Q: An exposed tyrosine sits midway along a helix at this site on the target, a viral protein containing a helicase superfamily 3 domain. How far can we trust what follows about an 84-residue minibinder against it?

The target sequence is MVKLLIGKKGSGKTKTMLALANEMVEDSKGSVIFINKNQRLMCDLKHKIRVVCMEDFKHITNSDEYIGFIYGIISSDHDIETVFIDSILKHADIHEDNIPEFLDRLKKISNRYDIEFVVSLSVEKERLKTIDLSQFEILN

The starting binder is MDHALFKRRSLRTMRMDLEAIKDDILEKELRGFVEYLHVMFRRQFIADQGLTEADMTDEQMAEFDKVREELLPEIVAKYRELNA

Predicted complex (target, then binder):
Amino acid sequence: MVKLLIGKKGSGKTKTMLALANEMVEDSKGSVIFINKNQRLMCDLKHKIRVVCMEDFKHITNSDEYIGFIYGIISSDHDIETVFIDSILKHADIHEDNIPEFLDRLKKISNRYDIEFVVSLSVEKERLKTIDLSQFEILN
Amino acid sequence: MDHALFKRRSLRTMRMDLEAIKDDILEKELRGFVEYLHVMFRRQFIADQGLTEADMTDEQMAEFDKVREELLPEIVAKYRELNA
Repeated sequence: MVKLLIGKKGSGKTKTMLALANEMVEDSKGSVIFINKNQRLMCDLKHKIRVVCMEDFKHITNSDEYIGFIYGIISSDHDIETVFIDSILKHADIHEDNIPEFLDRLKKISNRYDIEFVVSLSVEKERLKTIDLSQFEILN
Repeated sequence: MDHALFKRRSLRTMRMDLEAIKDDILEKELRGFVEYLHVMFRRQFIADQGLTEADMTDEQMAEFDKVREELLPEIVAKYRELNA
């Protein structure tokens, strides 16, 4: 399953993402991974959550490399239950024009490996009408 | 197979296999996969030495580079399994 948290910048999405991850890890029997751009959020996450900071991976520059990076995470941990990706449009070259195709690739990975993805997007309401996200569950 | 020939043959095989799949996307995916595993392996190598990255000597860094090169064929084989 790929679940989306969508809203404009400053709408509290990161706070909601942190709260969801901290709540989920309490009852998780598998691993909870939280991917963000930098380490600023580590203090806000419970120590049981594995934090992955994209700044540590200097050669992830496009969506295809990002998919390979996700496979790297999967290959290193066979007990992953949930992967949180905060602010995906700030990662690599992922942007409004290619996000539907990227999320579809995550959906295929989710189905193949039985992993849940929770992804936050900073997208203006007007732009949402032109982006087809109907295949994904919207949390908000 | 000797060590140097094995490493050179393995890198050539990886590139040829990606081209045989005929998908530039898969080559980029492999680069991302390798990047993740290299960073994680480096962290483990440094931790096993009881050091920080700043404290690594040139000799220790060369040792890491050698071990990294030896692991590359296994990394490539793993990615092929994930995409089979």

A: The structures are models, and every effect on binding is a computed estimate, untested by experiment. That tyrosine is the target's Y71, and the binder initially meets the site mainly through its second helix.

Q: Edits are in the binder, each judged against the parent sequence, the best design so far. In the first round, does V39A bring stronger binding?

A: No, predicted binding is about the same. Alanine in helix 2 still rests against target F57, so valine's extra bulk seems dispensable, although a few contacts elsewhere lapse. The parent sequence stays.

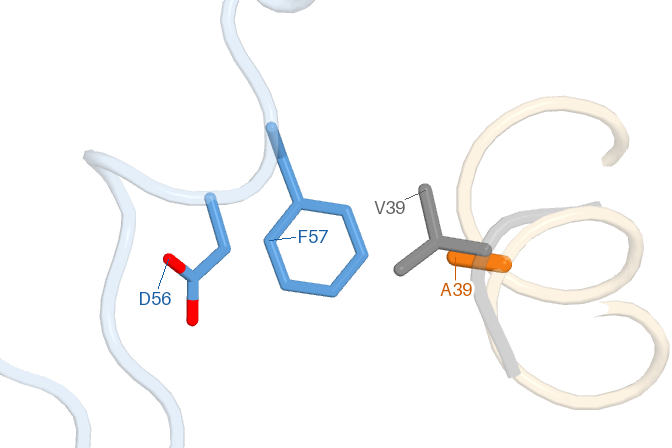
V39A beside target D56 and F57, with the old side chain gray, the new one orange and target residues blue. In every panel, a dashed line is a polar contact in that particular model; a bond that most other predictions lack is treated as absent in the text.

Q: Does R31M strengthen or weaken the complex?

A: Neither, in the prediction. Arginine in helix 2 forms a salt bridge with target E65, which methionine only grazes. That charge pair apparently adds little. R31 stays.

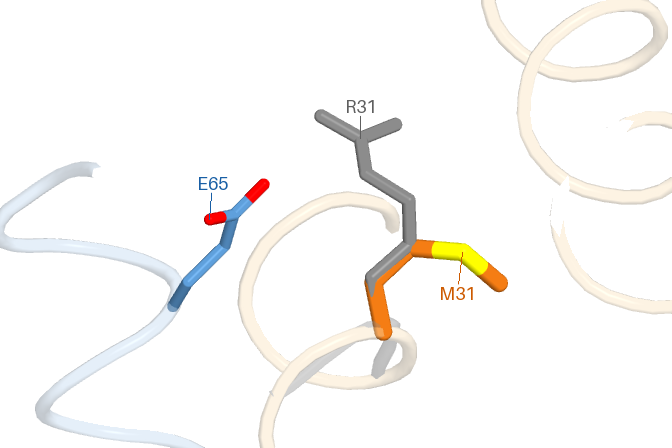
R31M near target E65.

Q: Would the E29G variant outcompete the parent sequence?

A: No, it is predicted to lose badly. Despite lying near the like-charged target D64, this helix 2 glutamate packs against D64 and I67 and forms a salt bridge with target R105. Glycine gives these up, and the binder shifts. Its flexibility may also loosen the helix. E29 stays.

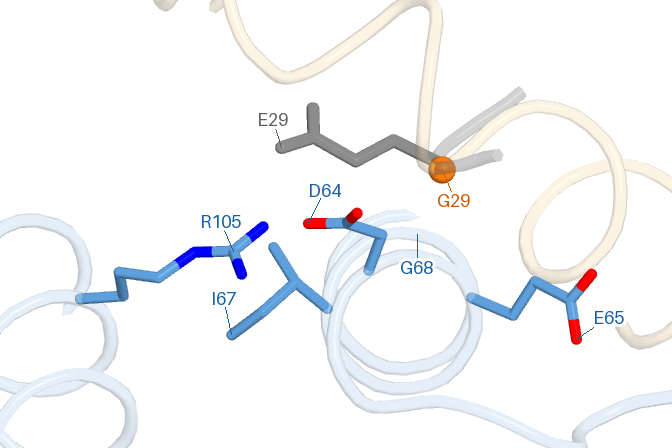
E29G with target D64, E65, I67, G68 and R105.

Q: How does Y36F/N83H affect affinity?

A: There is no discernible predicted effect. Phenylalanine in helix 2 meets the same target residues as tyrosine, F57, F69, G72 and I73, suggesting that the ring matters more than its hydroxyl here. Position 83 in helix 3 only brushes the target either way. Neither edit is kept.

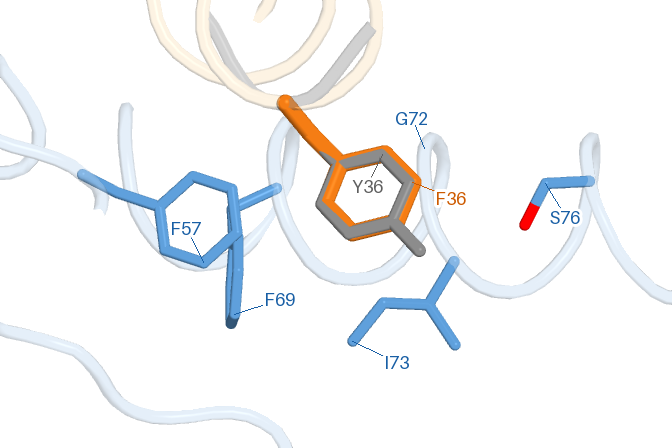
Y36F among target F57, F69, G72, I73 and S76.

Q: Is I25K/G32I affinity-enhancing, affinity-reducing or neutral?

A: Strongly affinity-reducing in the prediction, with no reliable placement of the binder. Loop residue I25 lies against target D64, while G32 in helix 2 faces target I60, E65, G68 and F69. Isoleucine may not fit there, but the two edits cannot be separated. Both are dropped.

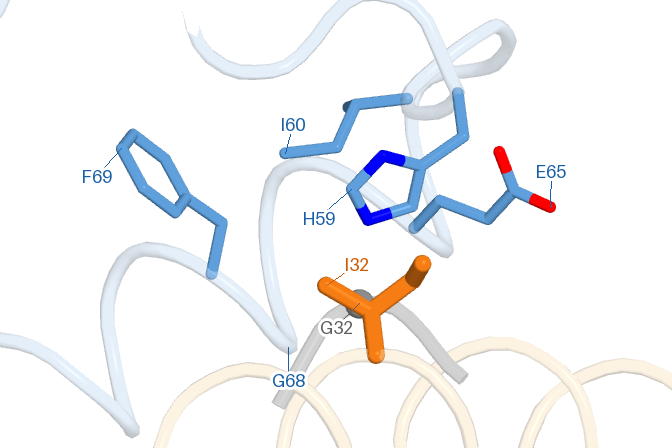
G32I with target H59, I60, E65, G68 and F69.

Q: Any binding benefit from G32D/E35A?

A: None. It is a large predicted liability, and the binding position is again uncertain. Aspartate would bring bulk and negative charge near target E65. Alanine would remove the helix 2 glutamate's hydrogen bonds to target H59 and the K58 backbone. Either could contribute, and neither is kept.

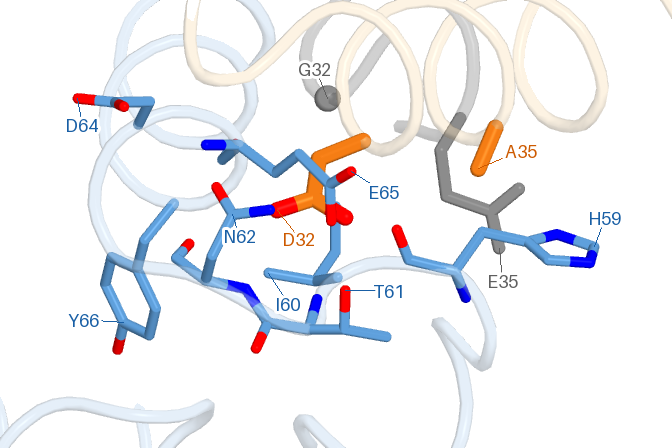
G32D/E35A laid onto the earlier pose, with target H59, I60, D64 and E65.

Q: Does L82M give stronger binding than the parent sequence?

A: Yes, stronger binding is predicted. Leucine in helix 3 touches target Y71 and Y113. Methionine keeps Y71 and a backbone hydrogen bond to target R112, but trades Y113 for I74 and S75. Its longer, flexible side chain may follow this surface better. L82M joins the parent sequence.

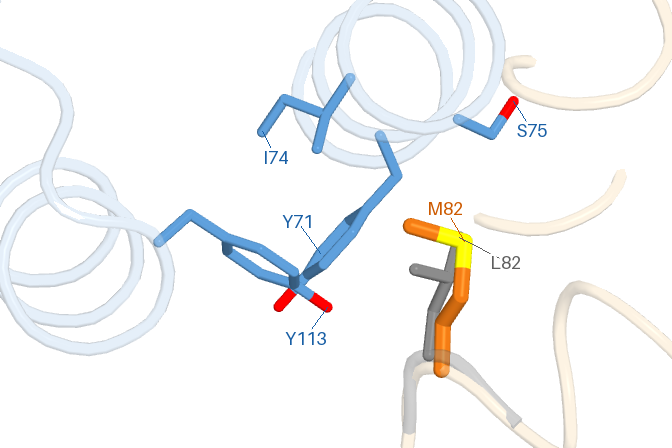
L82M with target Y71, I74, S75 and Y113.

Q: Does R15K strengthen or weaken the complex?

A: The model says neither. This helix 1 position keeps its positive charge and has no lasting target contact with either residue. R15 stays.

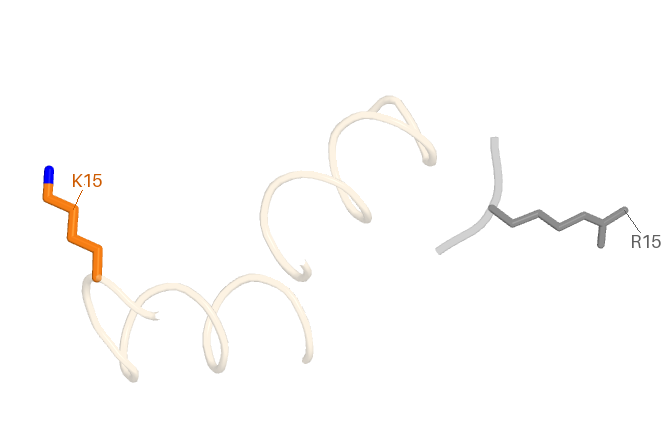
R15K, with the old binder laid onto the new pose and no target residue close enough to draw.

Q: Would V39T outcompete the parent sequence?

A: Plausibly not; the models look evenly matched. Threonine has roughly valine's shape and still meets target F57. Elsewhere, binder K78 gains a hydrogen bond to the target S75 backbone and binder M82 reaches Y113, without evident benefit. V39 stays.

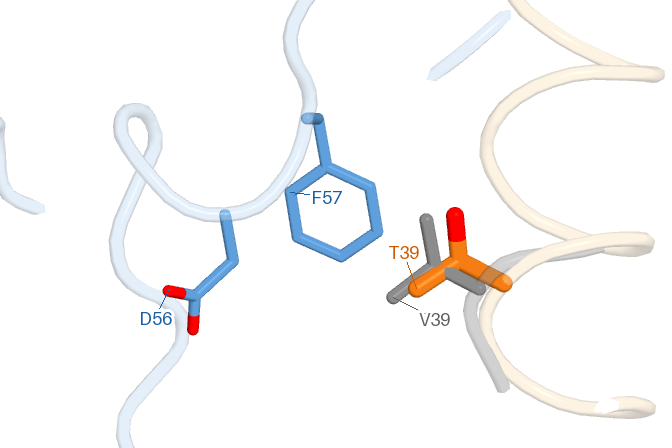
V39T beside target D56 and F57.

Q: What does E35P/D58P do to affinity?

A: Predicted affinity increases greatly. Proline at 35 gives up glutamate's hydrogen bonds and its packing against target F57 and I60, retaining H59. Position 58 in helix 3 has no persistent contact before or after. The binder shifts, bringing its helix 1 residue D17 onto target S75, and I21 onto Y71 and S75, while the salt bridge from binder R31 disappears. Proline restricts the backbone and may favor this arrangement, but neither edit can be credited alone. Both enter the parent sequence.

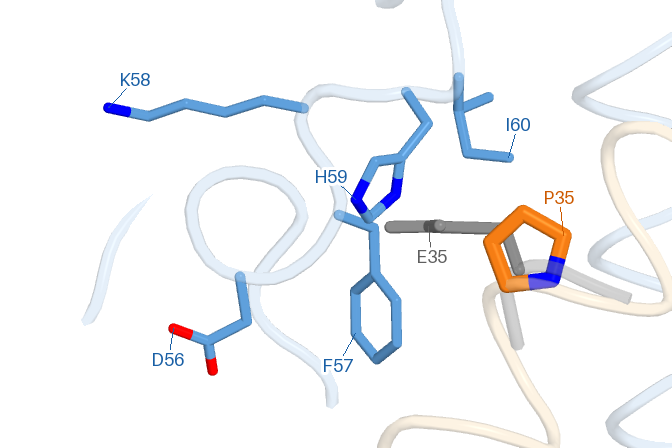
E35P with target D56, F57, K58, H59 and I60.

Q: How would you classify R15K/D17Y?

A: Neutral, as modeled. Position 15 remains out of contact. Aspartate at 17 touches target S75, and tyrosine extends to S76 too, apparently to little effect. Neither edit is kept.

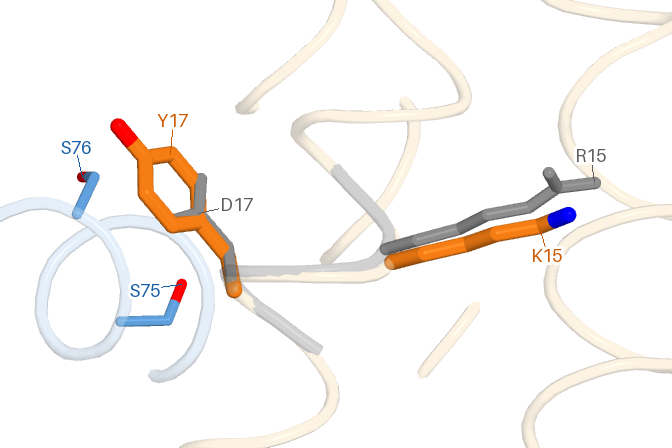
R15K/D17Y with target S75 and S76.

Q: Any binding benefit from D17Y/P73A?

A: No predicted benefit, no harm. Tyrosine again reaches both target serines, while binder I21 loses S75. Position 73 in helix 3 makes no regular contact with either residue. The parent sequence is unchanged.

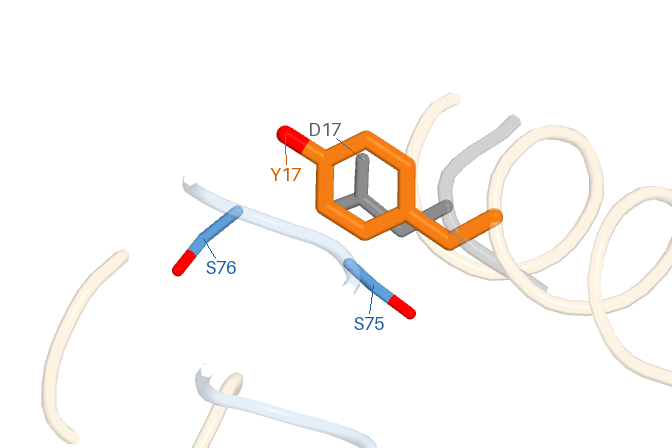
D17Y beside target S75 and S76.

Q: Does K28L/E29I bring stronger binding?

A: No, predicted binding weakens sharply. Both helix 2 positions still touch the target, but the salt bridges from K28 to target D64 and from E29 to target R105 vanish. The binder moves, and its I21 leaves Y71 and S75. Hydrophobic side chains seem a poor match for this charged patch, though their separate effects are unknown. Both are dropped.

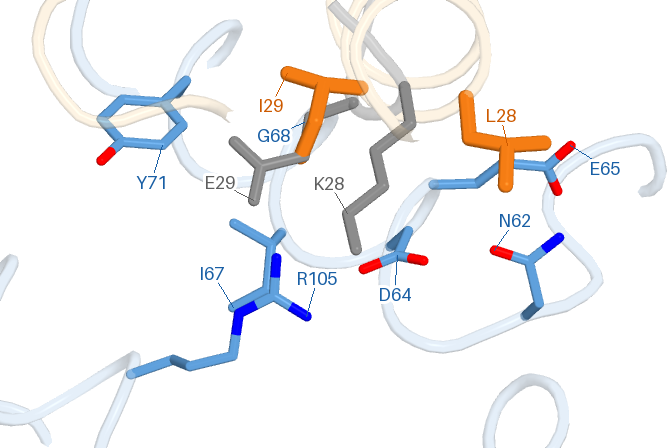
K28L/E29I with target D64, E65, I67 and R105.

Q: Does D24E/E29Y strengthen or weaken the complex?

A: It weakens the modeled complex greatly. D24 in helix 1 forms a salt bridge with target R112 and hydrogen bonds to Y113 and, through the backbone, Y71. The longer glutamate holds none of these. Tyrosine at 29 keeps its packing but offers target R105 only a hydrogen bond in place of a salt bridge. Either loss could matter, and neither edit is kept.

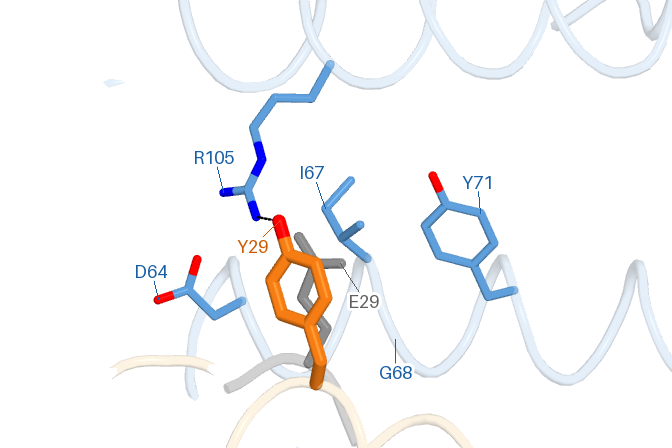
E29Y with target D64, I67, G68, Y71 and R105.

Q: Would G32K/R43Y outcompete the parent sequence?

A: No, it is expected to lose heavily, and no dependable binding position emerges. Lysine may crowd the surface facing G32, while tyrosine cannot replace the salt bridge from R43 in helix 2 to target D56. Their shares are unclear, and both are dropped.

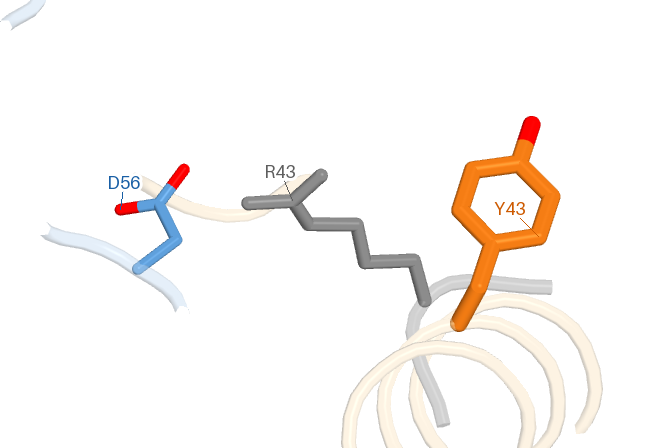
R43Y laid onto the earlier pose, with target D56.

Q: How does D17Y alone affect affinity?

A: No effect is discernible in the prediction. Tyrosine adds target S76 to the existing S75 contact, but these small polar residues probably offer a ring little to grip. D17 stays.

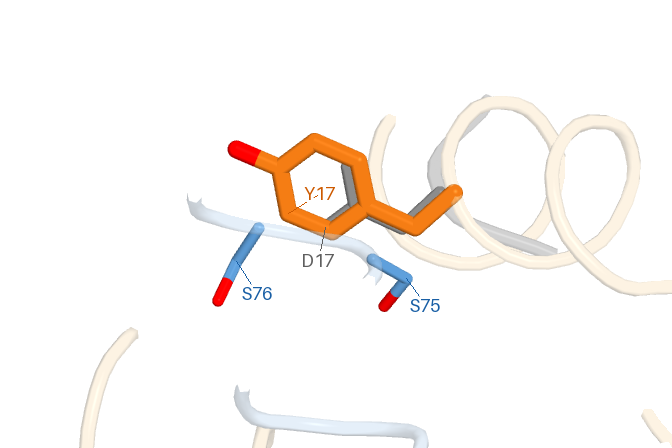
D17Y with target S75 and S76.

Q: Is G32A affinity-enhancing, affinity-reducing or neutral?

A: Strongly affinity-reducing, by prediction. Alanine presses on target I60, E65 and F69, which glycine only skims. Binder F33 loses its packing and backbone hydrogen bond with target G68, and binder R68 loses its hydrogen bond to H59. Binder R31 regains its salt bridge without compensating. Even a methyl group seems to prop the helices apart, consistent with every larger replacement here. G32 stays.

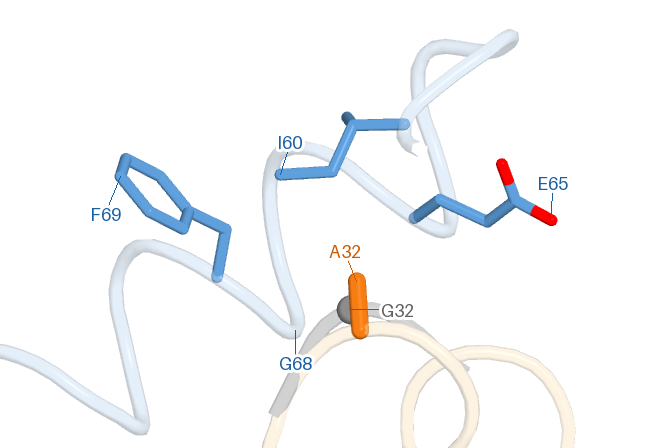
G32A with target I60, E65, F69 and G68.

Q: Which design comes out best overall?

A: The one carrying E35P/D58P/L82M, which is predicted to bind far better than the start, with a confidently modeled interface.

Its sequence is MDHALFKRRSLRTMRMDLEAIKDDILEKELRGFVPYLHVMFRRQFIADQGLTEADMTPEQMAEFDKVREELLPEIVAKYREMNA

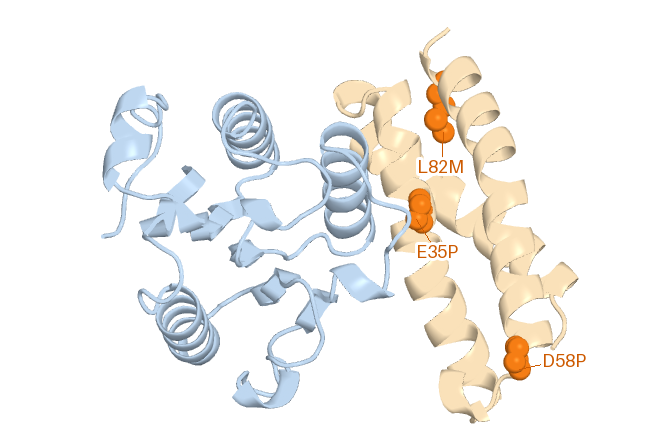
The final complex, target pale blue and binder pale orange, with side chains that differ from the start as orange spheres.

Q: What does this target want from a binder?

A: The predictions favor close helix packing, with glycine at binder position 32 and aromatic rings beside it: F33 over target G68, Y71 and G72, and Y36 against F57, F69 and I73. Hydrophobic I21 and I25 cover target Y71.

Around that core, the models pair binder D24 with target R112, K28 with D64, E29 with R105 and R43 with D56. Only E29 is examined alone. The prolines at 35 and 58 are favored as a pair. Methionine at 82 helps in the earlier pose, though it is not among the final contacts.

Positions 15, 17, 31 and 39 tolerate the replacements tried, with no predicted gain. The predictions argue against any side chain at 32, against removing the charge at 29 and, less certainly, against lengthening D24.